Interviewer: The target is 50S ribosomal protein L7ae from unclassified Eubacteriales: MNKALGMIGLAKRAGKITSGEFLCEKTIKNGQSHLIIIAADISENAKKAILNACSNYGVEYIEFSSSAELGKAIGADSRMVISVNDENFKNAILSKIERIDE

The starting antibody Fv, with its heavy (HC) and light (LC) chains each numbered sequentially, is: VH: QVQLVQSGAEVKETGESLNISCKVSGNSFTSRDYSWVRQMPGNGLEWMGRIIPKYDFTNYRPSFQGHVTISADKSTSTAYLQWRSLKASDTAMYYCARAARFKKIPLLNLNSLDIWGQGTMVTVSS VL: EIVMTQSPLTLPVTPGAPASISCRSSQSVLGTSGYNRLDWYLQKPGQSPQLLIYLASNRASGVPDRFSGSGSGTDFTLKISRVEAEDVGVYYCMQSRLGLDFGQGTRLEIK

This is the structural model for those sequences.
């Protein structure tokens, strides 16, 4: 399994993950979000809302994995949007993704 | 080779509509984002907005919101910039440009503009 | 929106001499990912802009080694170690952390 998904699960257990479109929009707007992770299978409407919030508040995002895999990593069924609310976990997650490339 | 080929120069009158195009070849159209950039005569560059064709998402500079429409046609790999009613102040050169994806950070969405179209000159007279 | 301020606005340079262009932003352009969202572009006379430097310090493909970028946060510099005649044009910095904003441009001239 992808090491990045394992790190997302650890961040969730550490209380540093918010999930779901509404709550992630809140963390974007209030400055808690350090990175937004968007499932590749996100619905068009949910994607537009999250991208608009990220653009307006200067929060960066990545497209990664699927809603099923993201949900499983944090102990849920399906999640289209994850907010990583801690700088250290953000760095750890990105390092696992970047190391997989090439 | 990646190319962004824009439609030809336009001479229009105030109040007319206009649709200019940017056809993309040499890469998957939906794998990238595209921006429109205005350059008024004798002036610098001004970002107008972008489209993410994969998600049918557009994002505009507030000063252009409501005045122009950015759209894309995935079947023809073409981005569009459209005016319903041109103003004399719309006289400018318009560039389309592609957002880069770099090997070192392939998942992070960037807005660095690595490939530019040749530009479309639009002249609007009263 | 983030105001991008370049200096100088006009830069006359003797061929072979170094050149330096400053770009300051009204807000930090350091993204939440840890990358400075600051690019440099060159528009040669009669041409479309071309990307020179992305993320503050990385040269775009095909850009000669004489171009380098540095800085972080709000303060950035583009350097050309040895200016050549083909380097003539207008240089723009651009931030992409919050929307996209270009600086006003620096016109590099050969004297």
């Amino acid at each position: 399994m992808n090491k990045a998904l394992g790190m997302i699960g650890l961040a969730k257990r550490a209380g540093k993950i918010t999930s779901g479109e509404f709550l992630c929009e809140k963390t974007i707007k209030n400055g808690q979000s350090h990175l937004i992770i968007i499932a590749a299978d996100i619905s068009e409407n949910a994607k537009k809302a999250i991208l608009n919030a990220c653009s307006n508040y200067g929060v960066e995002y990545i497209e990664f994995s699927s809603s099923a895999e993201l949900g499983k990593a944090i102990g849920a069924d399906s999640r289209m949007v994850i907010s990583v609310n801690d700088e250290n976990f953000k760095n750890a997650i990105l390092s696992k993704i970047e190391r997989i490339d090439e | 080779q990646v190319q962004l080929v824009q439609s030809g120069a336009e001479v229009k009158e105030t109040g007319e509509s206009l649709n200019i195009s940017c056809k993309v070849s040499g890469n998957s159209f939906t794998s990238r984002d595209y921006s429109w950039v205005r350059q008024m005569p004798g002036n610098g560059l001004e970002w107008m907005g972008r489209i993410i064709p994969k998600y049918d998402f557009t994002n505009y500079r507030p000063s252009f919101q409501g005045h122009v429409t950015i759209s894309a046609d995935k079947s023809t790999s073409t981005a569009y910039l459209q005016w319903r009613s041109l103003k004399a102040s719309d006289t400018a050169m318009y560039y389309c440009a592609r957002a880069a994806r770099f090997k070192k950070i392939p998942l992070l969405n960037l807005n660095s503009l690595d490939i530019w179209g040749q530009g479309t000159m639009v002249t609007v007279s009263s | 929106e983030i105001v991008m301020t370049q200096s100088p606005l006009t830069l006359p340079v003797t061929p072979g001499a170094p050149a330096s262009i400053s770009c300051r932003s009204s807000q930090s352009v350091l993204g939440t990912s840890g990358y400075n969202r600051l690019d440099w572009y060159l528009q040669k006379p009669g041409q479309s802009p071309q990307l020179l430097i992305y993320l503050a310090s990385n040269r775009a493909s095909g850009v000669p080694d004489r171009f380098s970028g540095s800085g972080s946060g709000t303060d950035f510099t583009l350097k050309i170690s040895r200016v050549e005649a083909e380097d003539v044009g207008v240089y723009y910095c651009m931030q992409s952390r919050l929307g996209l904003d270009f600086g006003q441009g620096t016109r590099l001239e050969i004297k």

Designer: Every structure and binding outcome here is a computer prediction, not a measurement.

Interviewer: The first variant is HC F57->S + LC R97->W. HC F57 rests against target K48, L51 and N52, while LC R97 grazes target Y57 and G58. Is the predicted effect on affinity enhancing, neutral or detrimental?

Designer: Strongly detrimental. No reliable binding pose emerges. Serine probably cannot cover the target helix as the ring does, though the tryptophan may also contribute.

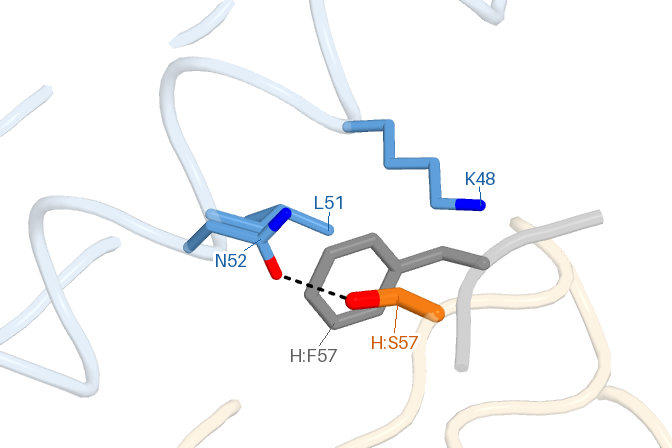
HC F57->S beside target K48, L51 and N52, with the old side chain gray, the new one orange and target residues blue. Here and below, any dashes link polar atoms that lie close in one sampled model; some don't hold up in repeat predictions, and the text doesn't count them.

Interviewer: HC Y55, in CDR-H2, hydrogen-bonds to target K47 and E63 and leans on K47. Is HC Y55->L predicted to hold on as well?

Designer: Yes, about as well. Leucine keeps the packing on target K47 without either hydrogen bond, so those bonds seem dispensable. The starting design stays.

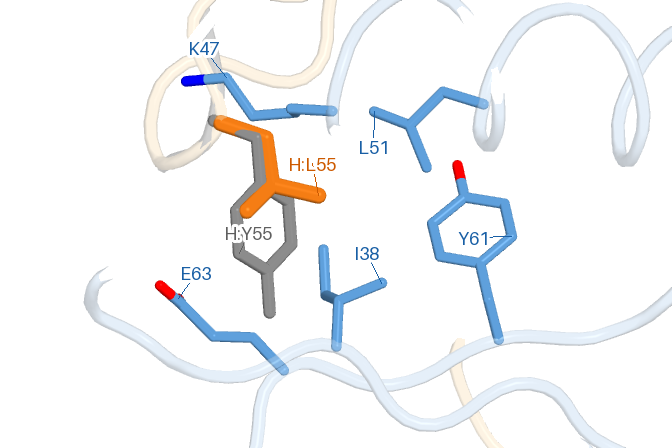
HC Y55->L near target K47, L51 and E63.

Interviewer: Next is LC R37->Q + LC L100->N. LC R37 forms a salt bridge with target E60, and LC L100 has no steady contact. Does this leave predicted binding intact?

Designer: Yes, and improves it, making this the best design so far. Glutamine only brushes target E60 and asparagine makes no lasting contact, so the contacts don't explain the gain.

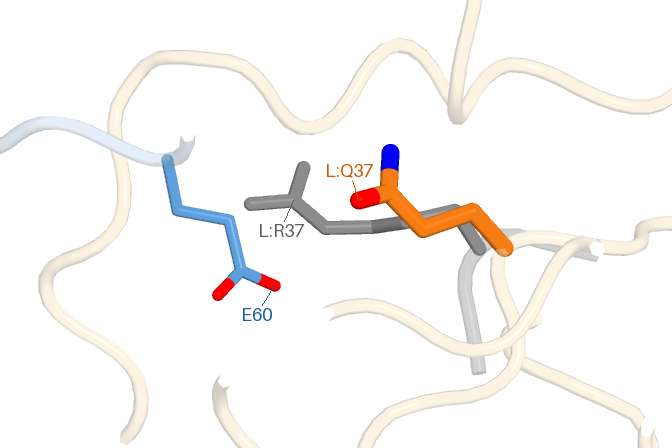
LC R37->Q beside target E60.

Interviewer: How do the predictions classify HC L108->V + LC R97->M? HC L108, in CDR-H3, pairs its backbone with target Y61 and packs along Y61, I62 and E63. LC R97 skims target Y57 and G58.

Designer: As very detrimental. Valine keeps its backbone bond and packing with target Y61 but loses I62 and E63, while methionine skims G58. The shorter valine may cover too little of this strand, though neither mutation is isolated.

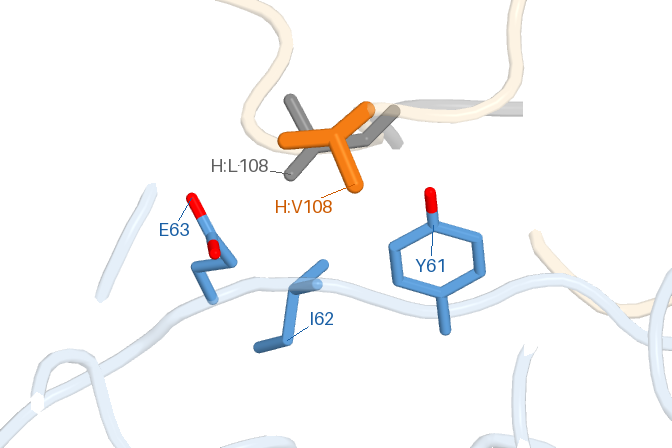
HC L108->V along target Y61, I62 and E63.

Interviewer: Take HC F57->I + LC T32->V. HC F57 lies on target L51 and N52, and LC T32 hydrogen-bonds with target H34, E60 and K90. Should this hold on as well as the best design so far?

Designer: No, it is predicted to hold far less well, with no dependable pose. Valine lacks threonine's hydrogen-bonding hydroxyl, and isoleucine lacks the flat ring. Either loss could be responsible.

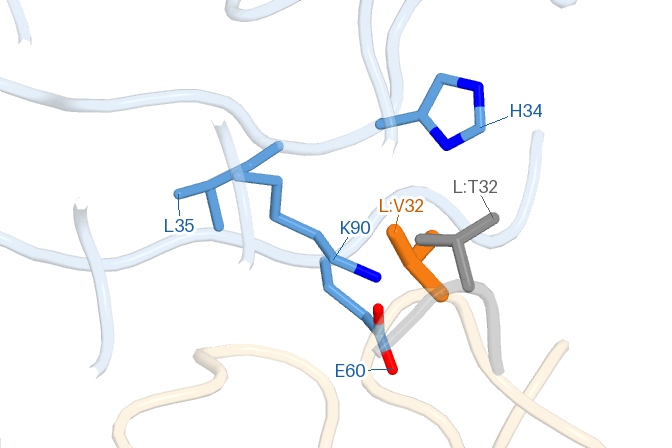
LC T32->V near target H34, E60 and K90.

Interviewer: Does HC F57->R alone, replacing that ring on target L51 and N52, leave modelled binding intact?

Designer: No, it severely impairs it, and no convincing pose appears. This time the position is isolated. A flexible, charged side chain probably suits the greasy target L51 poorly, especially with lysines nearby.

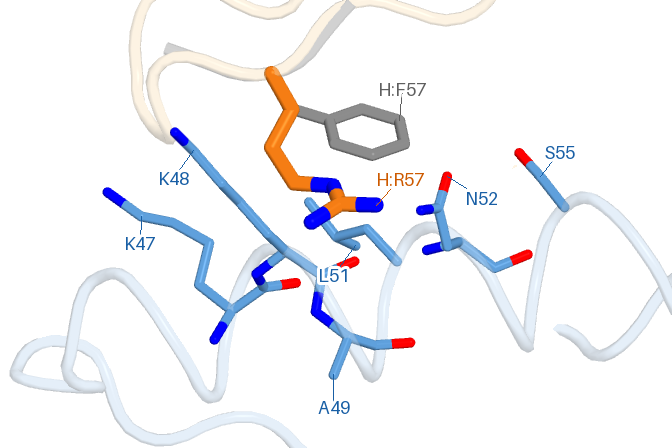
HC F57->R near target K47, K48, L51 and N52.

Interviewer: Now HC A99->D + LC Q37->R. HC A99 makes no steady contact, and LC Q37 just reaches target E60. What is the expected effect on affinity?

Designer: Enhancing, so this becomes the best design so far. The restored arginine regains its salt bridge to target E60, and HC N109 and LC T32 gain bonds to the target backbone. Aspartate makes no stable contact. The charge pairing plausibly helps, but the earlier variant improved while losing it, so the credit is uncertain.

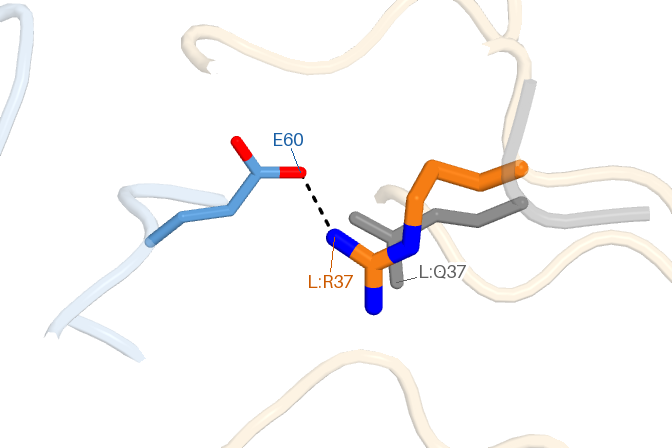
LC Q37->R beside target E60.

Interviewer: In HC I52->W + LC S33->Y, the original isoleucine grazes target L51 and Y61, and the serine bonds to target E60 through backbone and side chain. Is the predicted hold as good as before?

Designer: No, it is far weaker, without a trustworthy pose. Both mutations add large rings where there may be little room.

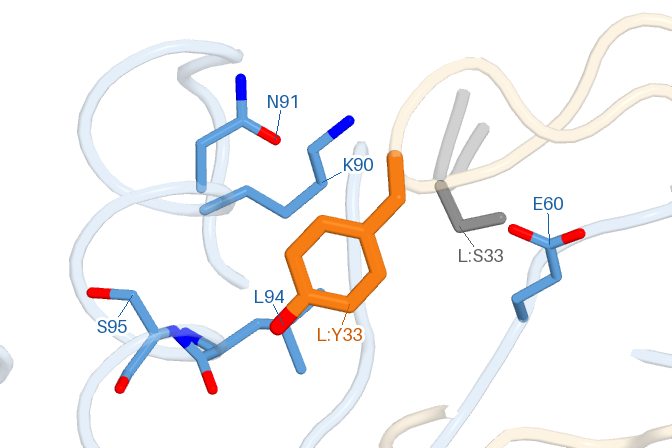
LC S33->Y near target E60, K90, N91 and L94.

Interviewer: Consider HC Y55->L + HC L108->Y. HC Y55 touches target K47, L51 and E63, and HC L108 follows the target strand from Y61 to E63. Does predicted binding survive?

Designer: It is badly impaired. HC L55 still meets target K47, but HC Y108 shifts to target E60 and L94 and loses the backbone pairing. HC P106 also leaves target I62 and I97. Since HC Y55->L was neutral in the starting design, the new tyrosine is the likelier cause.

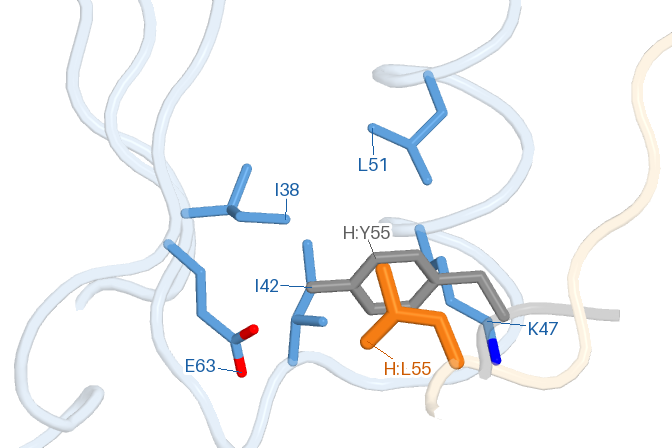
HC Y55->L near target K47, L51 and E63.

Interviewer: LC S33, in CDR-L1, has those two hydrogen bonds to target E60. Is LC S33->H computed to be enhancing, neutral or detrimental?

Designer: Sharply detrimental. Histidine keeps only the backbone bond. LC T32 also loses a bond to target E60, and HC P106 loses target I97. Serine's small hydroxyl side chain apparently fits here in a way a ring cannot.

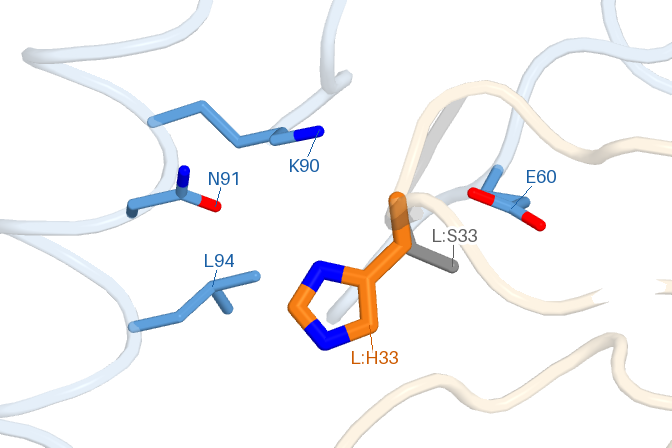
LC S33->H near target E60, K90, N91 and L94.

Interviewer: LC S33->R + LC R37->L replaces both that serine and the salt bridge to target E60. Is it expected to hold on as well?

Designer: No, far less well, and no credible pose is found. Arginine at LC 33 evidently does not compensate for the lost partners of target E60. It may be too large, although the leucine could share the blame.

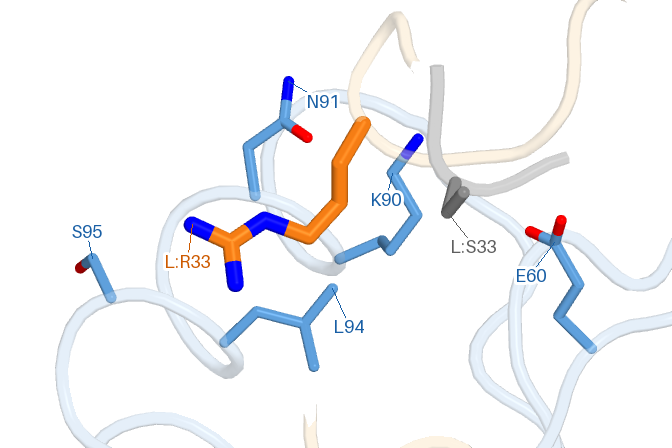
LC S33->R near target E60, K90, N91 and L94.

Interviewer: What about HC L108->F + HC N109->D? HC L108 covers target Y61 to E63, while HC N109 bonds to the backbone of target V59 and Y61 and lies against E60 and Y61. Is predicted binding preserved?

Designer: No, it falls steeply. Phenylalanine keeps the backbone pairing but loses target I62, and HC P106 loses target I62 and I97. Aspartate retains only packing on target Y61. It cannot donate hydrogen bonds as the amide does, and target E60 may repel it.

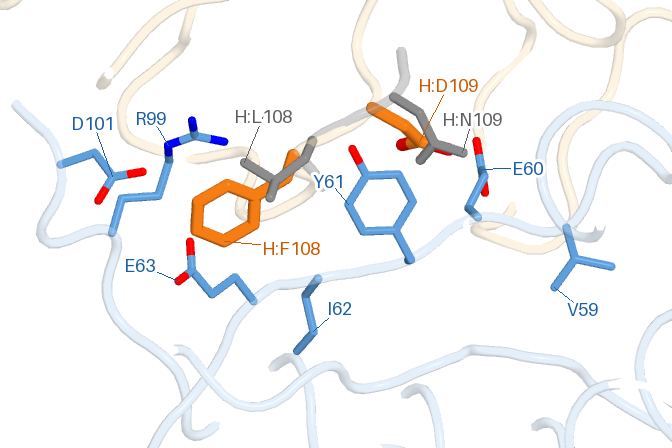
HC L108->F + HC N109->D along target V59 to E63.

Interviewer: For LC G31->L + LC R97->K, the old residues lightly touch target E60 and G58, respectively. How does predicted affinity respond?

Designer: The effect is heavily detrimental. Lysine still grazes target G58 and leucine now presses on E60, but neighbouring LC T32 loses three hydrogen bonds to target H34 and E60. Glycine may permit the loop shape those bonds need.

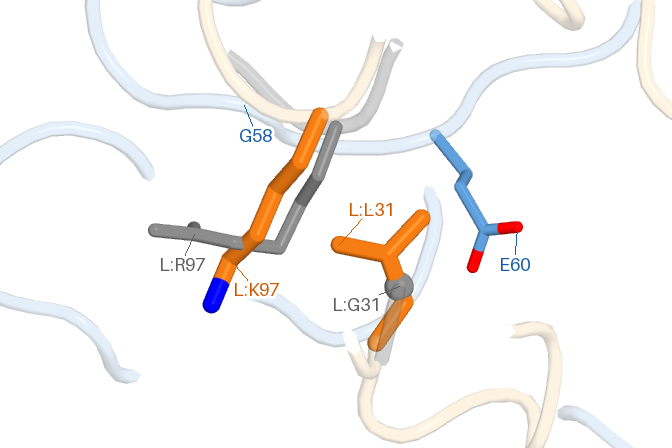
LC G31->L + LC R97->K near target G58 and E60.

Interviewer: HC L107, in CDR-H3, sits against target E60. Is HC L107->I predicted to hold on as well?

Designer: Yes, and far better, making it the best design so far. Isoleucine keeps target E60 and also reaches L94 on a nearby helix. Branching closer to the backbone probably gives a snugger hydrophobic fit.

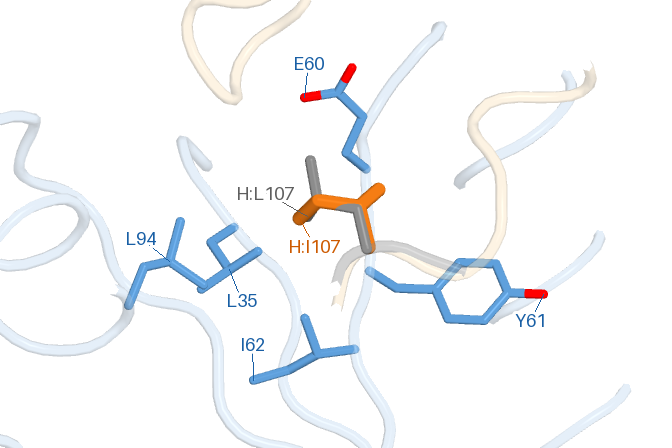
HC L107->I near target E60, I62 and L94.

Interviewer: With HC D56->N + HC P106->G, the outgoing aspartate skims target K48 and the proline nestles against target I62 and I97. Does modelled binding stay intact?

Designer: No, it suffers greatly. Asparagine brushes target E44 and K48, and glycine only brushes Y61 and I62. Losing proline's nonpolar ring and stiffness is a plausible cause, though the mutations come together.

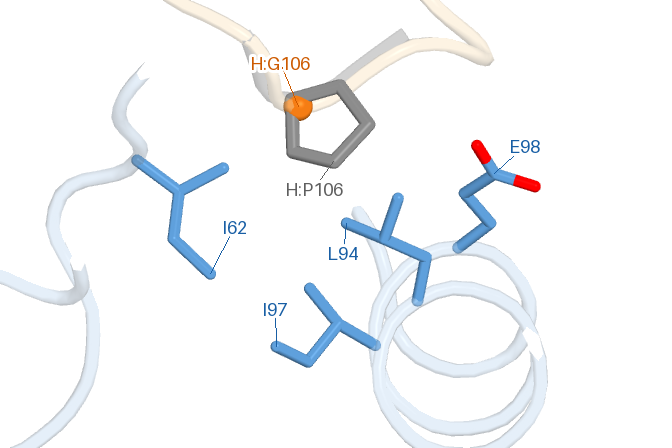
HC P106->G near target I62, L94 and I97.

Interviewer: How is HC F57->M + HC N109->S predicted to affect affinity? HC F57 covers target L51 and N52, and HC N109 bonds to the backbone of target V59 and Y61.

Designer: Very detrimentally. Methionine touches target K48 and L51 but not N52, and HC N59 loses its bond to target S55. Serine keeps the bond to target Y61 but misses V59. Each substitute seems to do only part of the job.

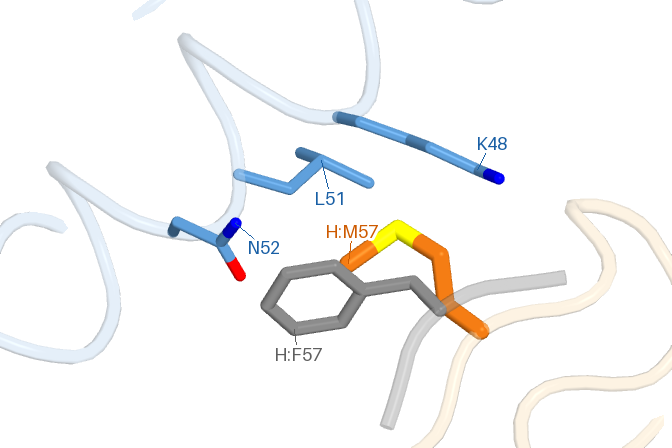
HC F57->M beside target K48, L51 and N52.

Interviewer: Now LC T32->Q + LC L98->F. LC T32 hydrogen-bonds with target H34, E60 and K90, and LC L98 rests on target Y57. Is the predicted hold maintained?

Designer: Yes, about equally, and the pair is not carried forward. Glutamine bonds to the backbone of target G31 and S33, while its own backbone bonds to target H34 and E60. Phenylalanine covers target Y57 and G58. One polar network may replace another, or a gain may offset a loss.

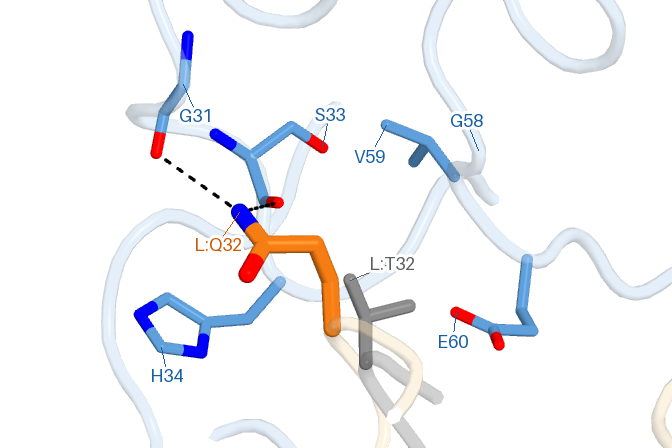
LC T32->Q near target G31, S33, H34 and E60.

Interviewer: In HC D56->L + HC N109->L, the old aspartate grazes target K48 and the asparagine bonds to the backbone of target V59 and Y61. Is binding expected to remain intact?

Designer: No, it is predicted to drop markedly. HC L56 has no steady contact, and HC L109 merely packs on target Y61. HC Y55 loses target L51, and HC P106 loses target I62. The missing amide bonds probably matter, as in the other variants at HC 109.

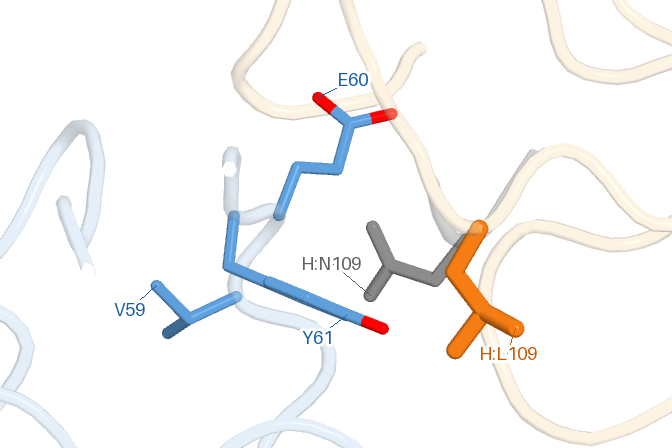
HC N109->L beside target V59, E60 and Y61.

Interviewer: Which design is best overall?

Designer: The one carrying HC A99->D + HC L107->I + LC L100->N, with LC R37 restored. It has a confident modelled interface and is predicted to bind far better than the start: VH: QVQLVQSGAEVKETGESLNISCKVSGNSFTSRDYSWVRQMPGNGLEWMGRIIPKYDFTNYRPSFQGHVTISADKSTSTAYLQWRSLKASDTAMYYCARDARFKKIPILNLNSLDIWGQGTMVTVSS VL: EIVMTQSPLTLPVTPGAPASISCRSSQSVLGTSGYNRLDWYLQKPGQSPQLLIYLASNRASGVPDRFSGSGSGTDFTLKISRVEAEDVGVYYCMQSRLGNDFGQGTRLEIK

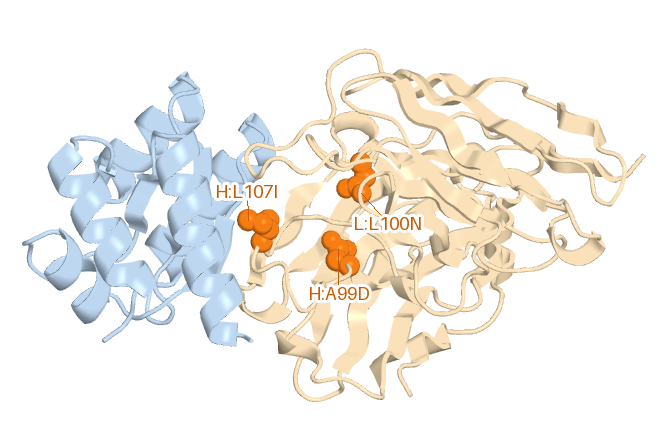
The final complex, with the target pale blue, the binder pale orange and side chains that differ from the start as orange spheres.

Interviewer: What does this target want from a binder?

Designer: The predictions favor a close fit along target V59 to E63. HC L108 pairs with that backbone, HC N109 supplies an amide, and HC P106 and HC I107 provide compact nonpolar surfaces for target I62, I97 and L94. Around target E60, they favor small LC S33, a polar residue at LC 32 and probably LC G31, with LC R37 a suitable but less certain partner. On the helix bearing target L51 and N52, they favor the aromatic HC F57, whereas HC 55 tolerates leucine.

The clearest things to avoid are arginine at HC 57 and histidine at LC 33. Paired mutations also warn against other bulky residues at LC 31 or 33, resizing HC L108, and removing the ring of HC P106 or the amide of HC N109.